Improving a minibinder against a PilT domain protein

The target is a PilT protein domain protein from Sphaerobacteraceae.

Target sequence: MLDRLREAGLAISLITYGAIYEGIYYGGQRQQSERGFTAFLGVIPVLPLNRSIMRHFACIRGELRQRDLIITDPDLLIAATAIDHNLTLVTRNRRDVDRIPELSLFQNA

Starting binder sequence: QREEGRPPFRKLLSFYQDPPFIRAFRVLLSEGEVLVDKNGVPYISLESFKKILEFLKENGVITEEQVERAEKKYKEKLEQ

A model of the two together, with the target as the first chain:
């Protein structure tokens, strides 16, 4: 798992995995979609949640609450995953996460 | 270039809050050409795999270098 991350330099979180599988289960052509996703996952790993990530999550959530900033728990879990693994987060919805401390966001002008 | 063992891109890809993008990605996953290996196990063709990566690149999710690296890894996996 970590070797694939080093070679390709890409990963998805468990939260993103769940979102994609929701699409697979409810979007039609499930068998075909799952086959394609399996190939994708053969190269791009899924990073699990763990206690270290959850400590990052707790810290970030508490800091944001003290500042009266509301960010959804799925976004915080994604951010905590990126921070714990020292990854830059790539998202098409940067506004949702750009206030999270310590989070590195990919700039694609 | 040839600074092996030093990946320049360590990125976490997130589609979570983009349902239309997830739908487009899923449709593309479903369109992959299916081949069968020597043991009767189905897999998608390298060309179809590349199309998935090109979709991510065209939408600003990954770079051309990341397409090349991921395609190479998939090709190596198919050759095992």
């Amino acid at each position: 798992m970590l070797d694939r991350l080093r070679e390709a330099g890409l990963a998805i979180s468990l939260i993103t995995y769940g979102a994609i599988y929701e699409g697979i289960y409810y979007g039609g052509q499930r068998q075909q979609s799952e086959r394609g996703f399996t190939a994708f996952l053969g190269v791009i790993p899924v990073l699990p949640l763990n206690r270290s990530i959850m400590r990052h999550f707790a810290c970030i959530r508490g800091e944001l609450r003290q500042r009266d900033l509301i960010i959804t728990d799925p976004d915080l879990l994604i951010a905590a995953t990126a921070i714990d693994h020292n990854l830059t987060l790539v998202t098409r919805n940067r506004r949702d996460v750009d206030r999270i401390p310590e989070l590195s966001l990919f700039q694609n002008a | 270039q040839r600074e092996e063992g030093r990946p320049p891109f360590r990125k976490l890809l997130s589609f979570y809050q983009d349902p239309p993008f997830i739908r487009a990605f899923r449709v593309l996953l479903s369109e992959g050409e299916v081949l069968v290996d020597k043991n009767g196990v189905p897999y998608i063709s390298l060309e179809s795999f590349k199309k998935i990566l090109e979709f991510l690149k065209e939408n600003g999710v990954i770079t051309e270098e990341q397409v090349e690296r991921a395609e190479k890894k998939y090709k190596e996996k198919l050759e095992q």

All structures and binding outcomes here are computed, reflecting a model's assessment of the interface rather than any measurement.

The first variant, Leu56Ala, ranks far worse than the starting binder. Leu56, in the binder's second helix, rests against the target's Phe40, and with alanine there the model cannot settle on a binding pose. The short methyl group probably leaves a hydrophobic gap, either at Phe40 or within the binder's own fold.

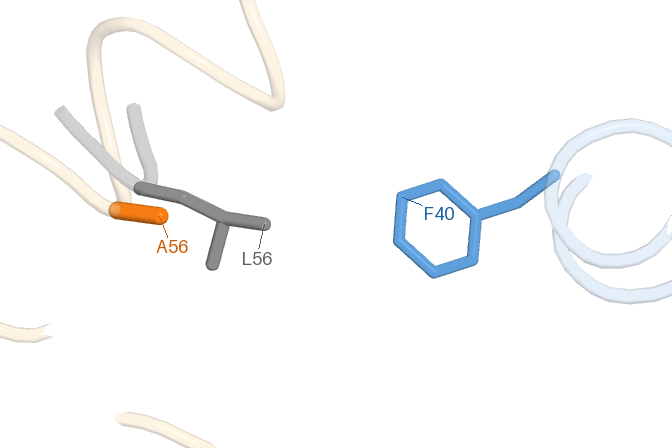
Leu56Ala beside target Phe40, with the old side chain in gray, the new one in orange and target residues in blue. In every panel, a dashed line is a polar contact in that particular model; the text counts only contacts that most of the models share.

Lys11Phe+Ser14Asp is predicted to bind more tightly and becomes the running best. Both positions lie on the binder's first strand, which pairs with the target through backbone hydrogen bonds. Phe11 keeps the lysine's contacts with target Val90 and Phe106 and adds Leu10 and Thr88, a largely nonpolar setting that should suit an aromatic ring. Asp14 gains a hydrogen bond to target Thr91 and touches Ile78, but lies near the like-charged Asp75. Either mutation could account for the gain.

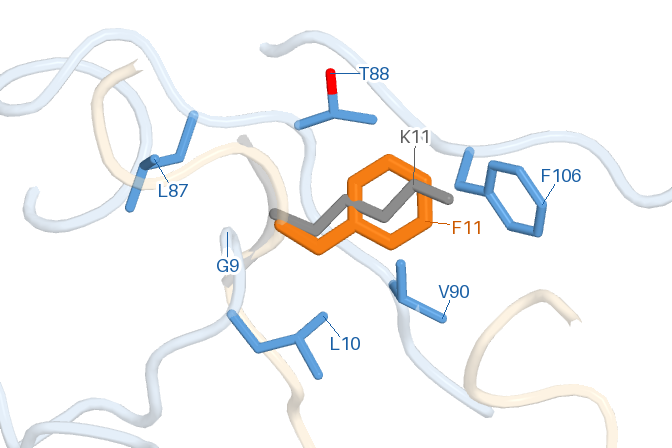
Lys11Phe with target Gly9, Leu10, Leu87, Thr88, Val90 and Phe106.

With Pro8Glu+Leu29Ile, the design ranks much worse. Binder Pro8 is a loop residue with no lasting target contact, and glutamate there only grazes target Gly9. In the first helix, Ile29 meets target Ser33, Gly36 and Phe37 just as leucine did. The contacts do not explain the drop, though losing a rigid proline or placing a beta-branched residue in a helix might.

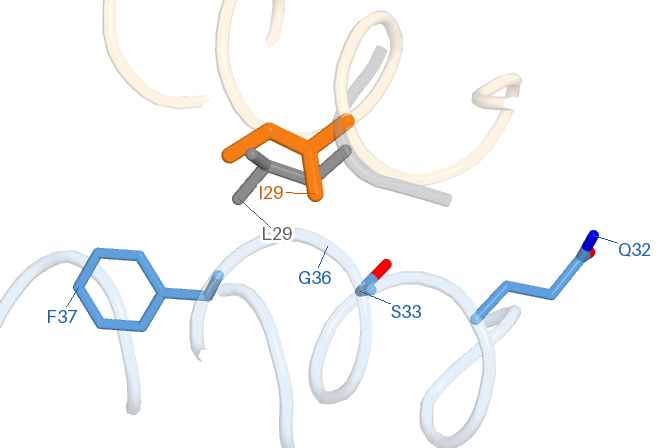
Leu29Ile with target Gln32, Ser33, Gly36 and Phe37.

Leu56Phe+Gln66Ile ranks better, and both mutations join the running best. Each keeps its partner: position 56 lies against target Phe40, and position 66, in the third helix, against target Leu10. A larger ring may fill the space that alanine left open, while isoleucine is a more natural neighbor for leucine than a polar amide is. Binder Leu29 also shifts from target Ser33 toward Phe40. The effects of the two mutations cannot be separated.

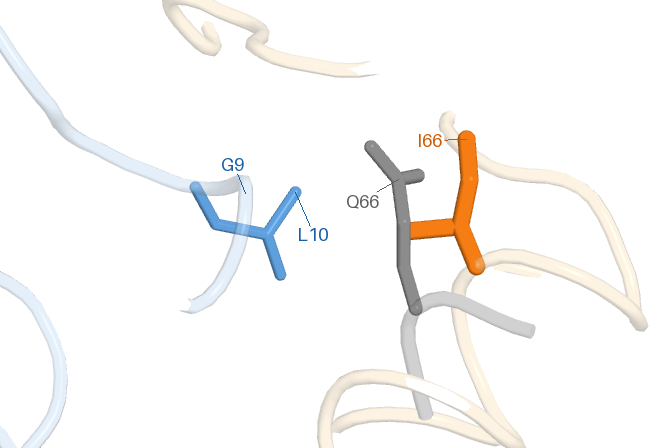
Gln66Ile with target Gly9 and Leu10.

Predicted binding is far weaker for Leu13Ile+Arg26Tyr. On the first strand, Ile13 still touches target Leu10 but loses Val90. In the first helix, Tyr26 covers the same surface as arginine, yet gives up hydrogen bonds to target Ser33 and the Gly28 backbone. Poorer hydrophobic fit, lost polar contacts or both could be responsible.

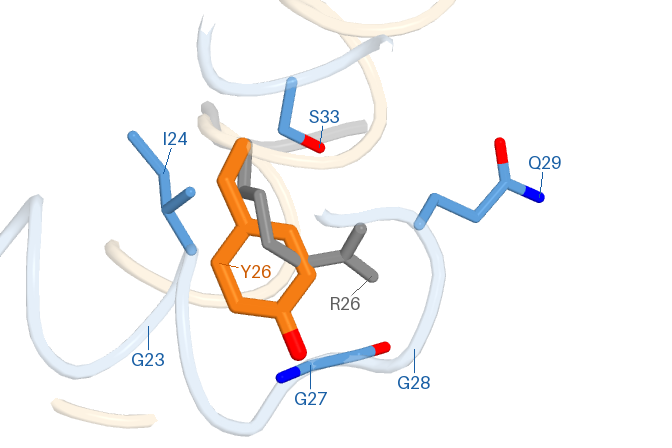
Arg26Tyr with target Gly23, Ile24, Gly27, Gly28, Gln29 and Ser33.

Val61Leu is predicted to bind more tightly and is carried forward. Valine, in the loop after the binder's second helix, scarcely reaches target Val90, whereas the longer leucine settles against both Val90 and Thr91. Elsewhere, binder Asp14 gains a hydrogen bond to target Thr16, and binder Phe21 regains contact with Arg92. This single mutation suggests that a little extra reach can turn a marginal contact into a useful one.

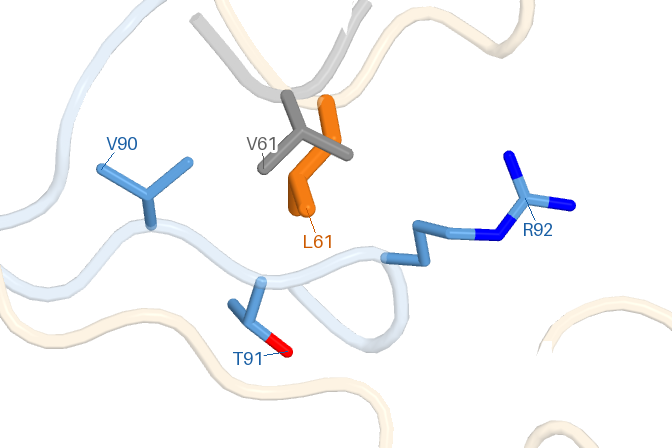
Val61Leu with target Val90, Thr91 and Arg92.

Leu13Ser+Tyr16Ser ranks far below the running best. Ser13 preserves the backbone pairing with target Ala11 but leaves Leu10 and Val90. In the loop that follows, Tyr16 spans target Ile15, Ala19, Pro74 and Ile78, of which serine retains only Ile15. Both mutations strip nonpolar surface from the interface, the likely cause of the loss.

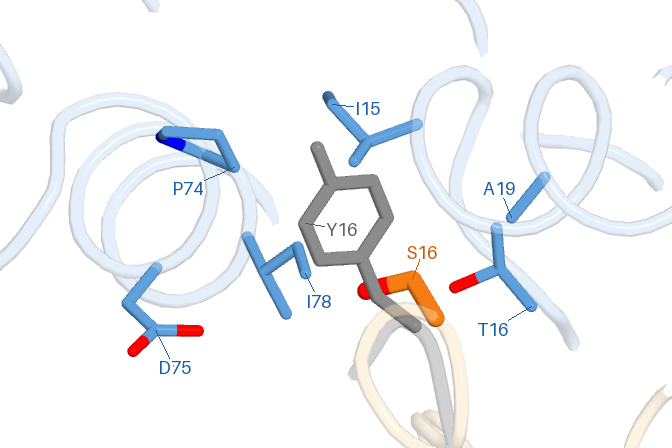
Tyr16Ser with target Ile15, Thr16, Ala19, Pro74, Asp75 and Ile78.

For Leu29Arg, the prediction is much weaker binding. Leucine lies against target Gly36, Phe37 and Phe40, while arginine abandons them and merely brushes Gln32. Nearby contacts rearrange as well. A long, charged side chain appears ill suited to this close hydrophobic fit.

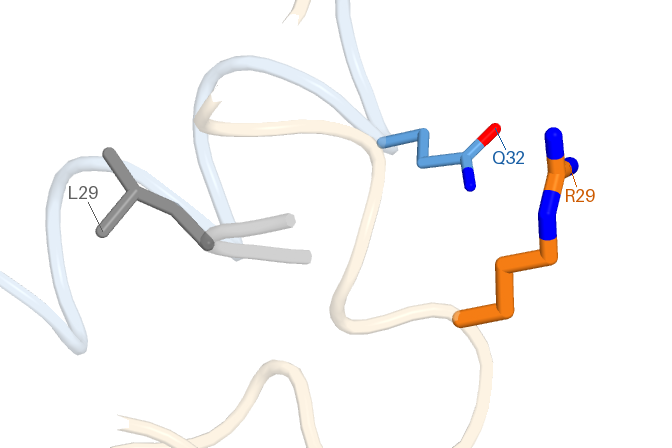
Leu29Arg with target Gln32, the old binder superimposed on the new pose.

Asp14Ser+Tyr43Phe ranks about level with the running best and is not kept. Returning to serine removes hydrogen bonds to target Thr16 and Thr91, but also the unfavorable closeness to Asp75, so these effects may cancel. Position 43, on the binder's third strand, only skims target Ala39 with either ring. The result hints that Phe11 contributed more than Asp14 to their shared gain, without proving it.

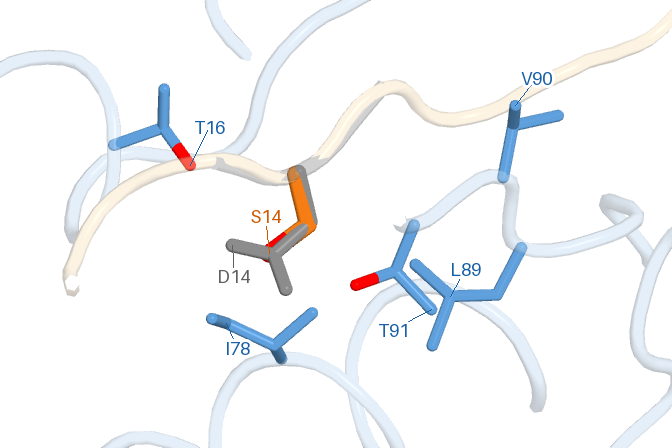
Asp14Ser with target Thr16, Ile78, Leu89, Val90 and Thr91.

Arg10Asn ranks far worse. At the start of the binder's first strand, arginine lies against target Leu87 and forms a backbone hydrogen bond with Thr88. With asparagine, no reliable pose emerges. Being shorter and less inclined to form strands, it may unsettle the pairing, although no new contacts are available to confirm this.

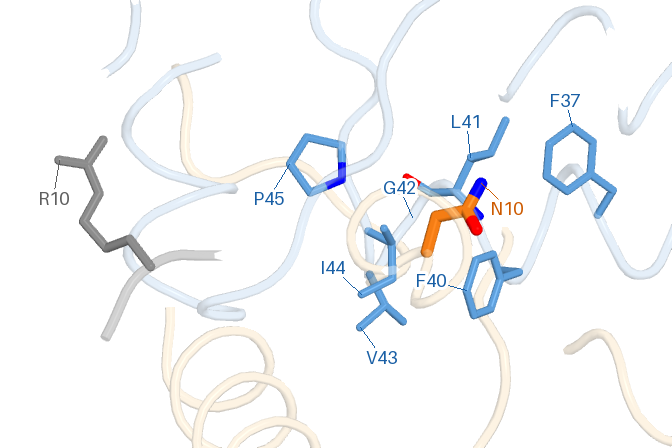
Arg10Asn, with the variant superimposed on the earlier design's pose and target Phe37 through Pro45 drawn.

Tyr43Met+Phe49Arg is predicted to bind far more weakly. Met43 stays as peripheral as the tyrosine was. Phe49, in the second helix, sits among target Phe40, Val43 and Ile44. Arginine keeps Val43 but otherwise turns toward Leu5, forming a salt bridge with Asp3 while approaching the like-charged Arg6. The salt bridge seemingly fails to repay the lost hydrophobic packing, though Met43 may share responsibility.

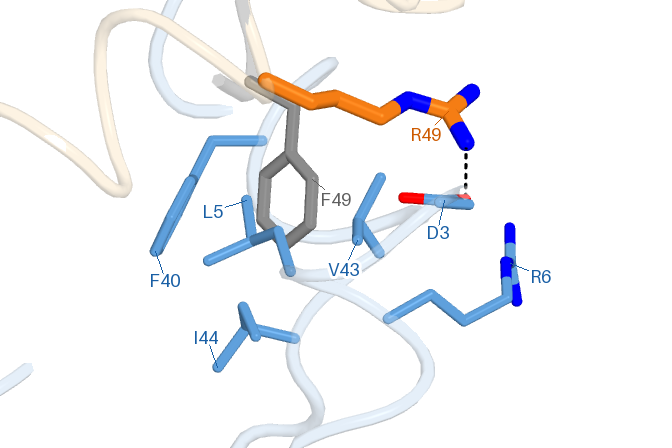
Phe49Arg with target Asp3, Leu5, Arg6, Phe40, Val43 and Ile44.

Leu13Tyr ranks much worse than the running best. Tyrosine retains target Leu10 and Val90 and even adds a hydrogen bond to the Gly9 backbone. However, binder Phe11 loses target Leu10, and binder Phe49 loses Ile44. The bulky ring may crowd its neighbors. Together with the isoleucine and serine variants, this suggests a site that fits leucine's particular size and shape.

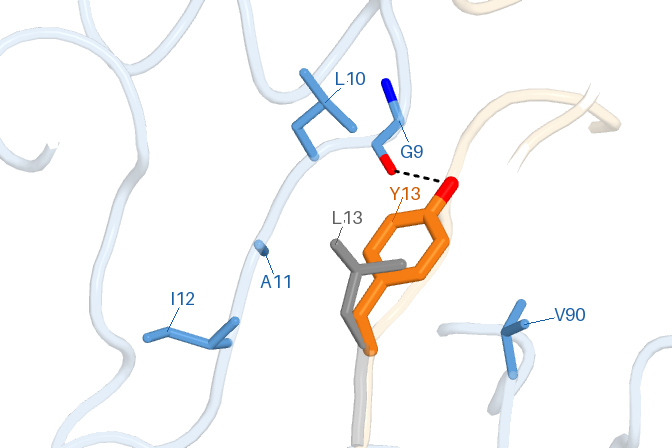
Leu13Tyr with target Gly9, Leu10, Ala11, Ile12 and Val90.

Combining Phe15Tyr+Phe49Lys gives far weaker predicted binding, and the model finds no dependable pose. Binder Phe15, in the loop after the first strand, normally contacts target Thr16 and Ile20, where an added hydroxyl might be awkward to bury. Lysine, like arginine before it, replaces the ring facing target Phe40, Val43 and Ile44 with a charge. That repetition casts suspicion on position 49, but neither variant isolates it.

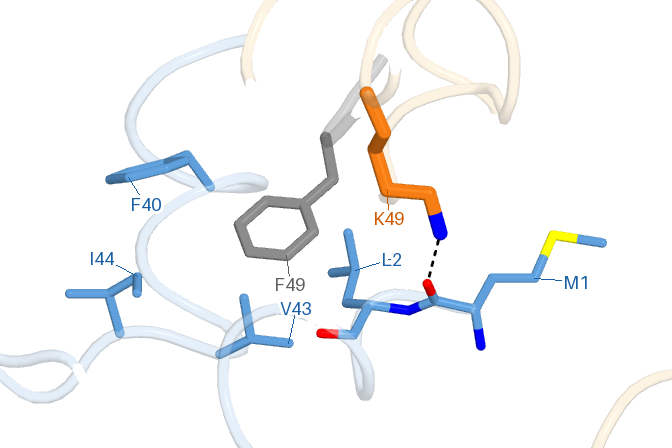
Phe49Lys with target Met1, Leu2, Phe40, Val43 and Ile44.

Asn59Leu+Leu61Phe ranks worse, though less drastically. At the end of the second helix, position 59 loses its backbone hydrogen bond to target Arg92. Phe61 keeps Val90 and Thr91 and extends to Arg92, but binder Phe21 loses that arginine and binder Phe56 loses target Phe40. The ring may overfill a space that leucine fits, or the change at 59 may disturb the helix end.

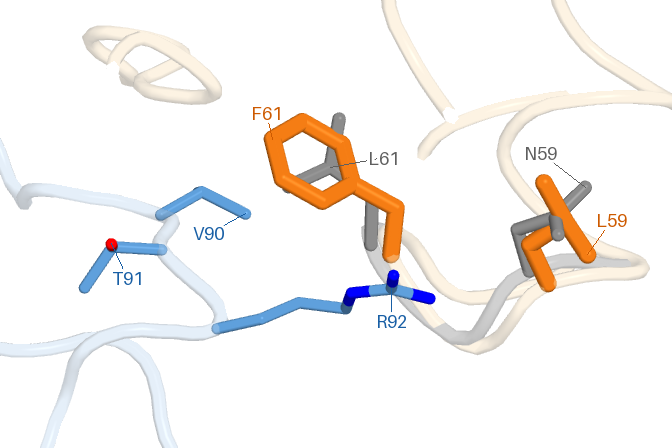
Leu61Phe and Asn59Leu with target Val90, Thr91 and Arg92.

Arg26Lys leaves predicted binding essentially unchanged and is not adopted. Lysine still runs along target Gly23, Ile24, Gly27 and Ser33, trading the hydrogen bond to Ser33 for one to the Gly27 backbone while keeping Gly28. Either flexible, positive side chain seems able to serve these backbone carbonyls, which tyrosine may do less well.

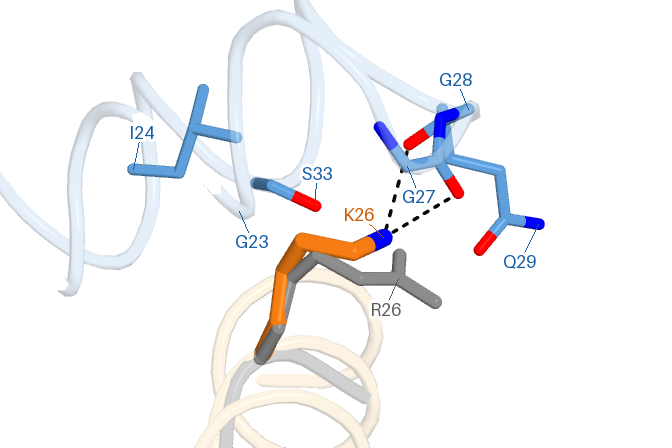
Arg26Lys with target Gly23, Ile24, Gly27, Gly28, Gln29 and Ser33.

Glu4Asp+Phe21Trp ranks far worse. Position 4, in the binder's opening loop, has no persistent target contact with either acid. In the first helix, Trp21 lies against target Arg92 as phenylalanine did, and binder Asp14 loses its hydrogen bond to Thr16. These small differences hardly explain so large a drop.

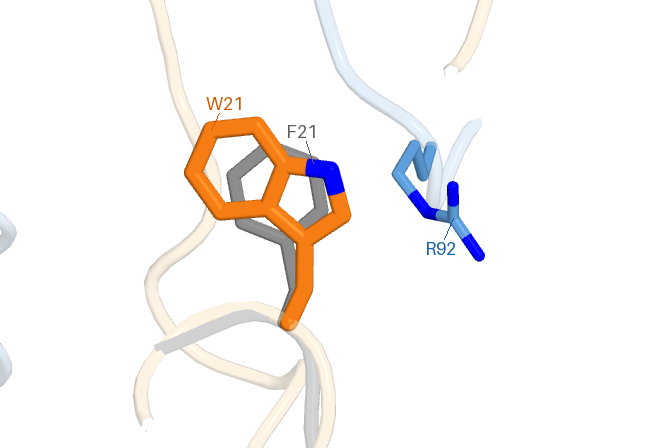
Phe21Trp beside target Arg92.

The best design overall carries Lys11Phe+Ser14Asp+Leu56Phe+Val61Leu+Gln66Ile. It ranks far better than the start, and its interface is modelled with confidence. In this complex, binder Ile66 lies against target Phe106 rather than Leu10.

Final binder sequence: QREEGRPPFRFLLDFYQDPPFIRAFRVLLSEGEVLVDKNGVPYISLESFKKILEFFKENGLITEEIVERAEKKYKEKLEQ

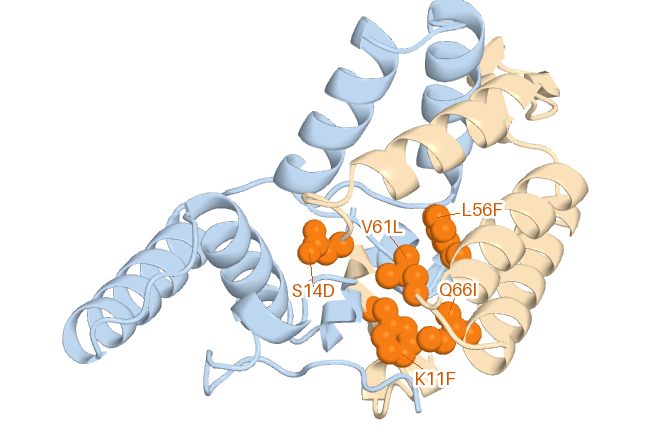
The final complex, with the target in pale blue, the binder in pale orange and side chains that differ from the start as orange spheres.

For this target, the predictions favor a binder strand, positions 10 to 14, paired with the target backbone at Gly9, Ala11, Thr88 and Val90. The preferred strand has arginine at 10, phenylalanine at 11 and leucine at 13, with the untested Leu12 extensively packed and either aspartate or serine apparently acceptable at 14. Binder Phe15 and Tyr16 extend the nonpolar contact, and Leu61 supplies the reach to target Val90 and Thr91. Around target Phe40, the predictions favor substantial hydrophobic side chains at binder positions 29, 49 and 56, alongside the untested Phe25. Isoleucine suits 66, and arginine or lysine suits 26.

They disfavor shrinking these hydrophobic anchors, introducing charge at 29 and probably 49, and adding bulk at 13 or perhaps 21 and 61. A new hydrogen bond or salt bridge does not appear to compensate for disturbed packing.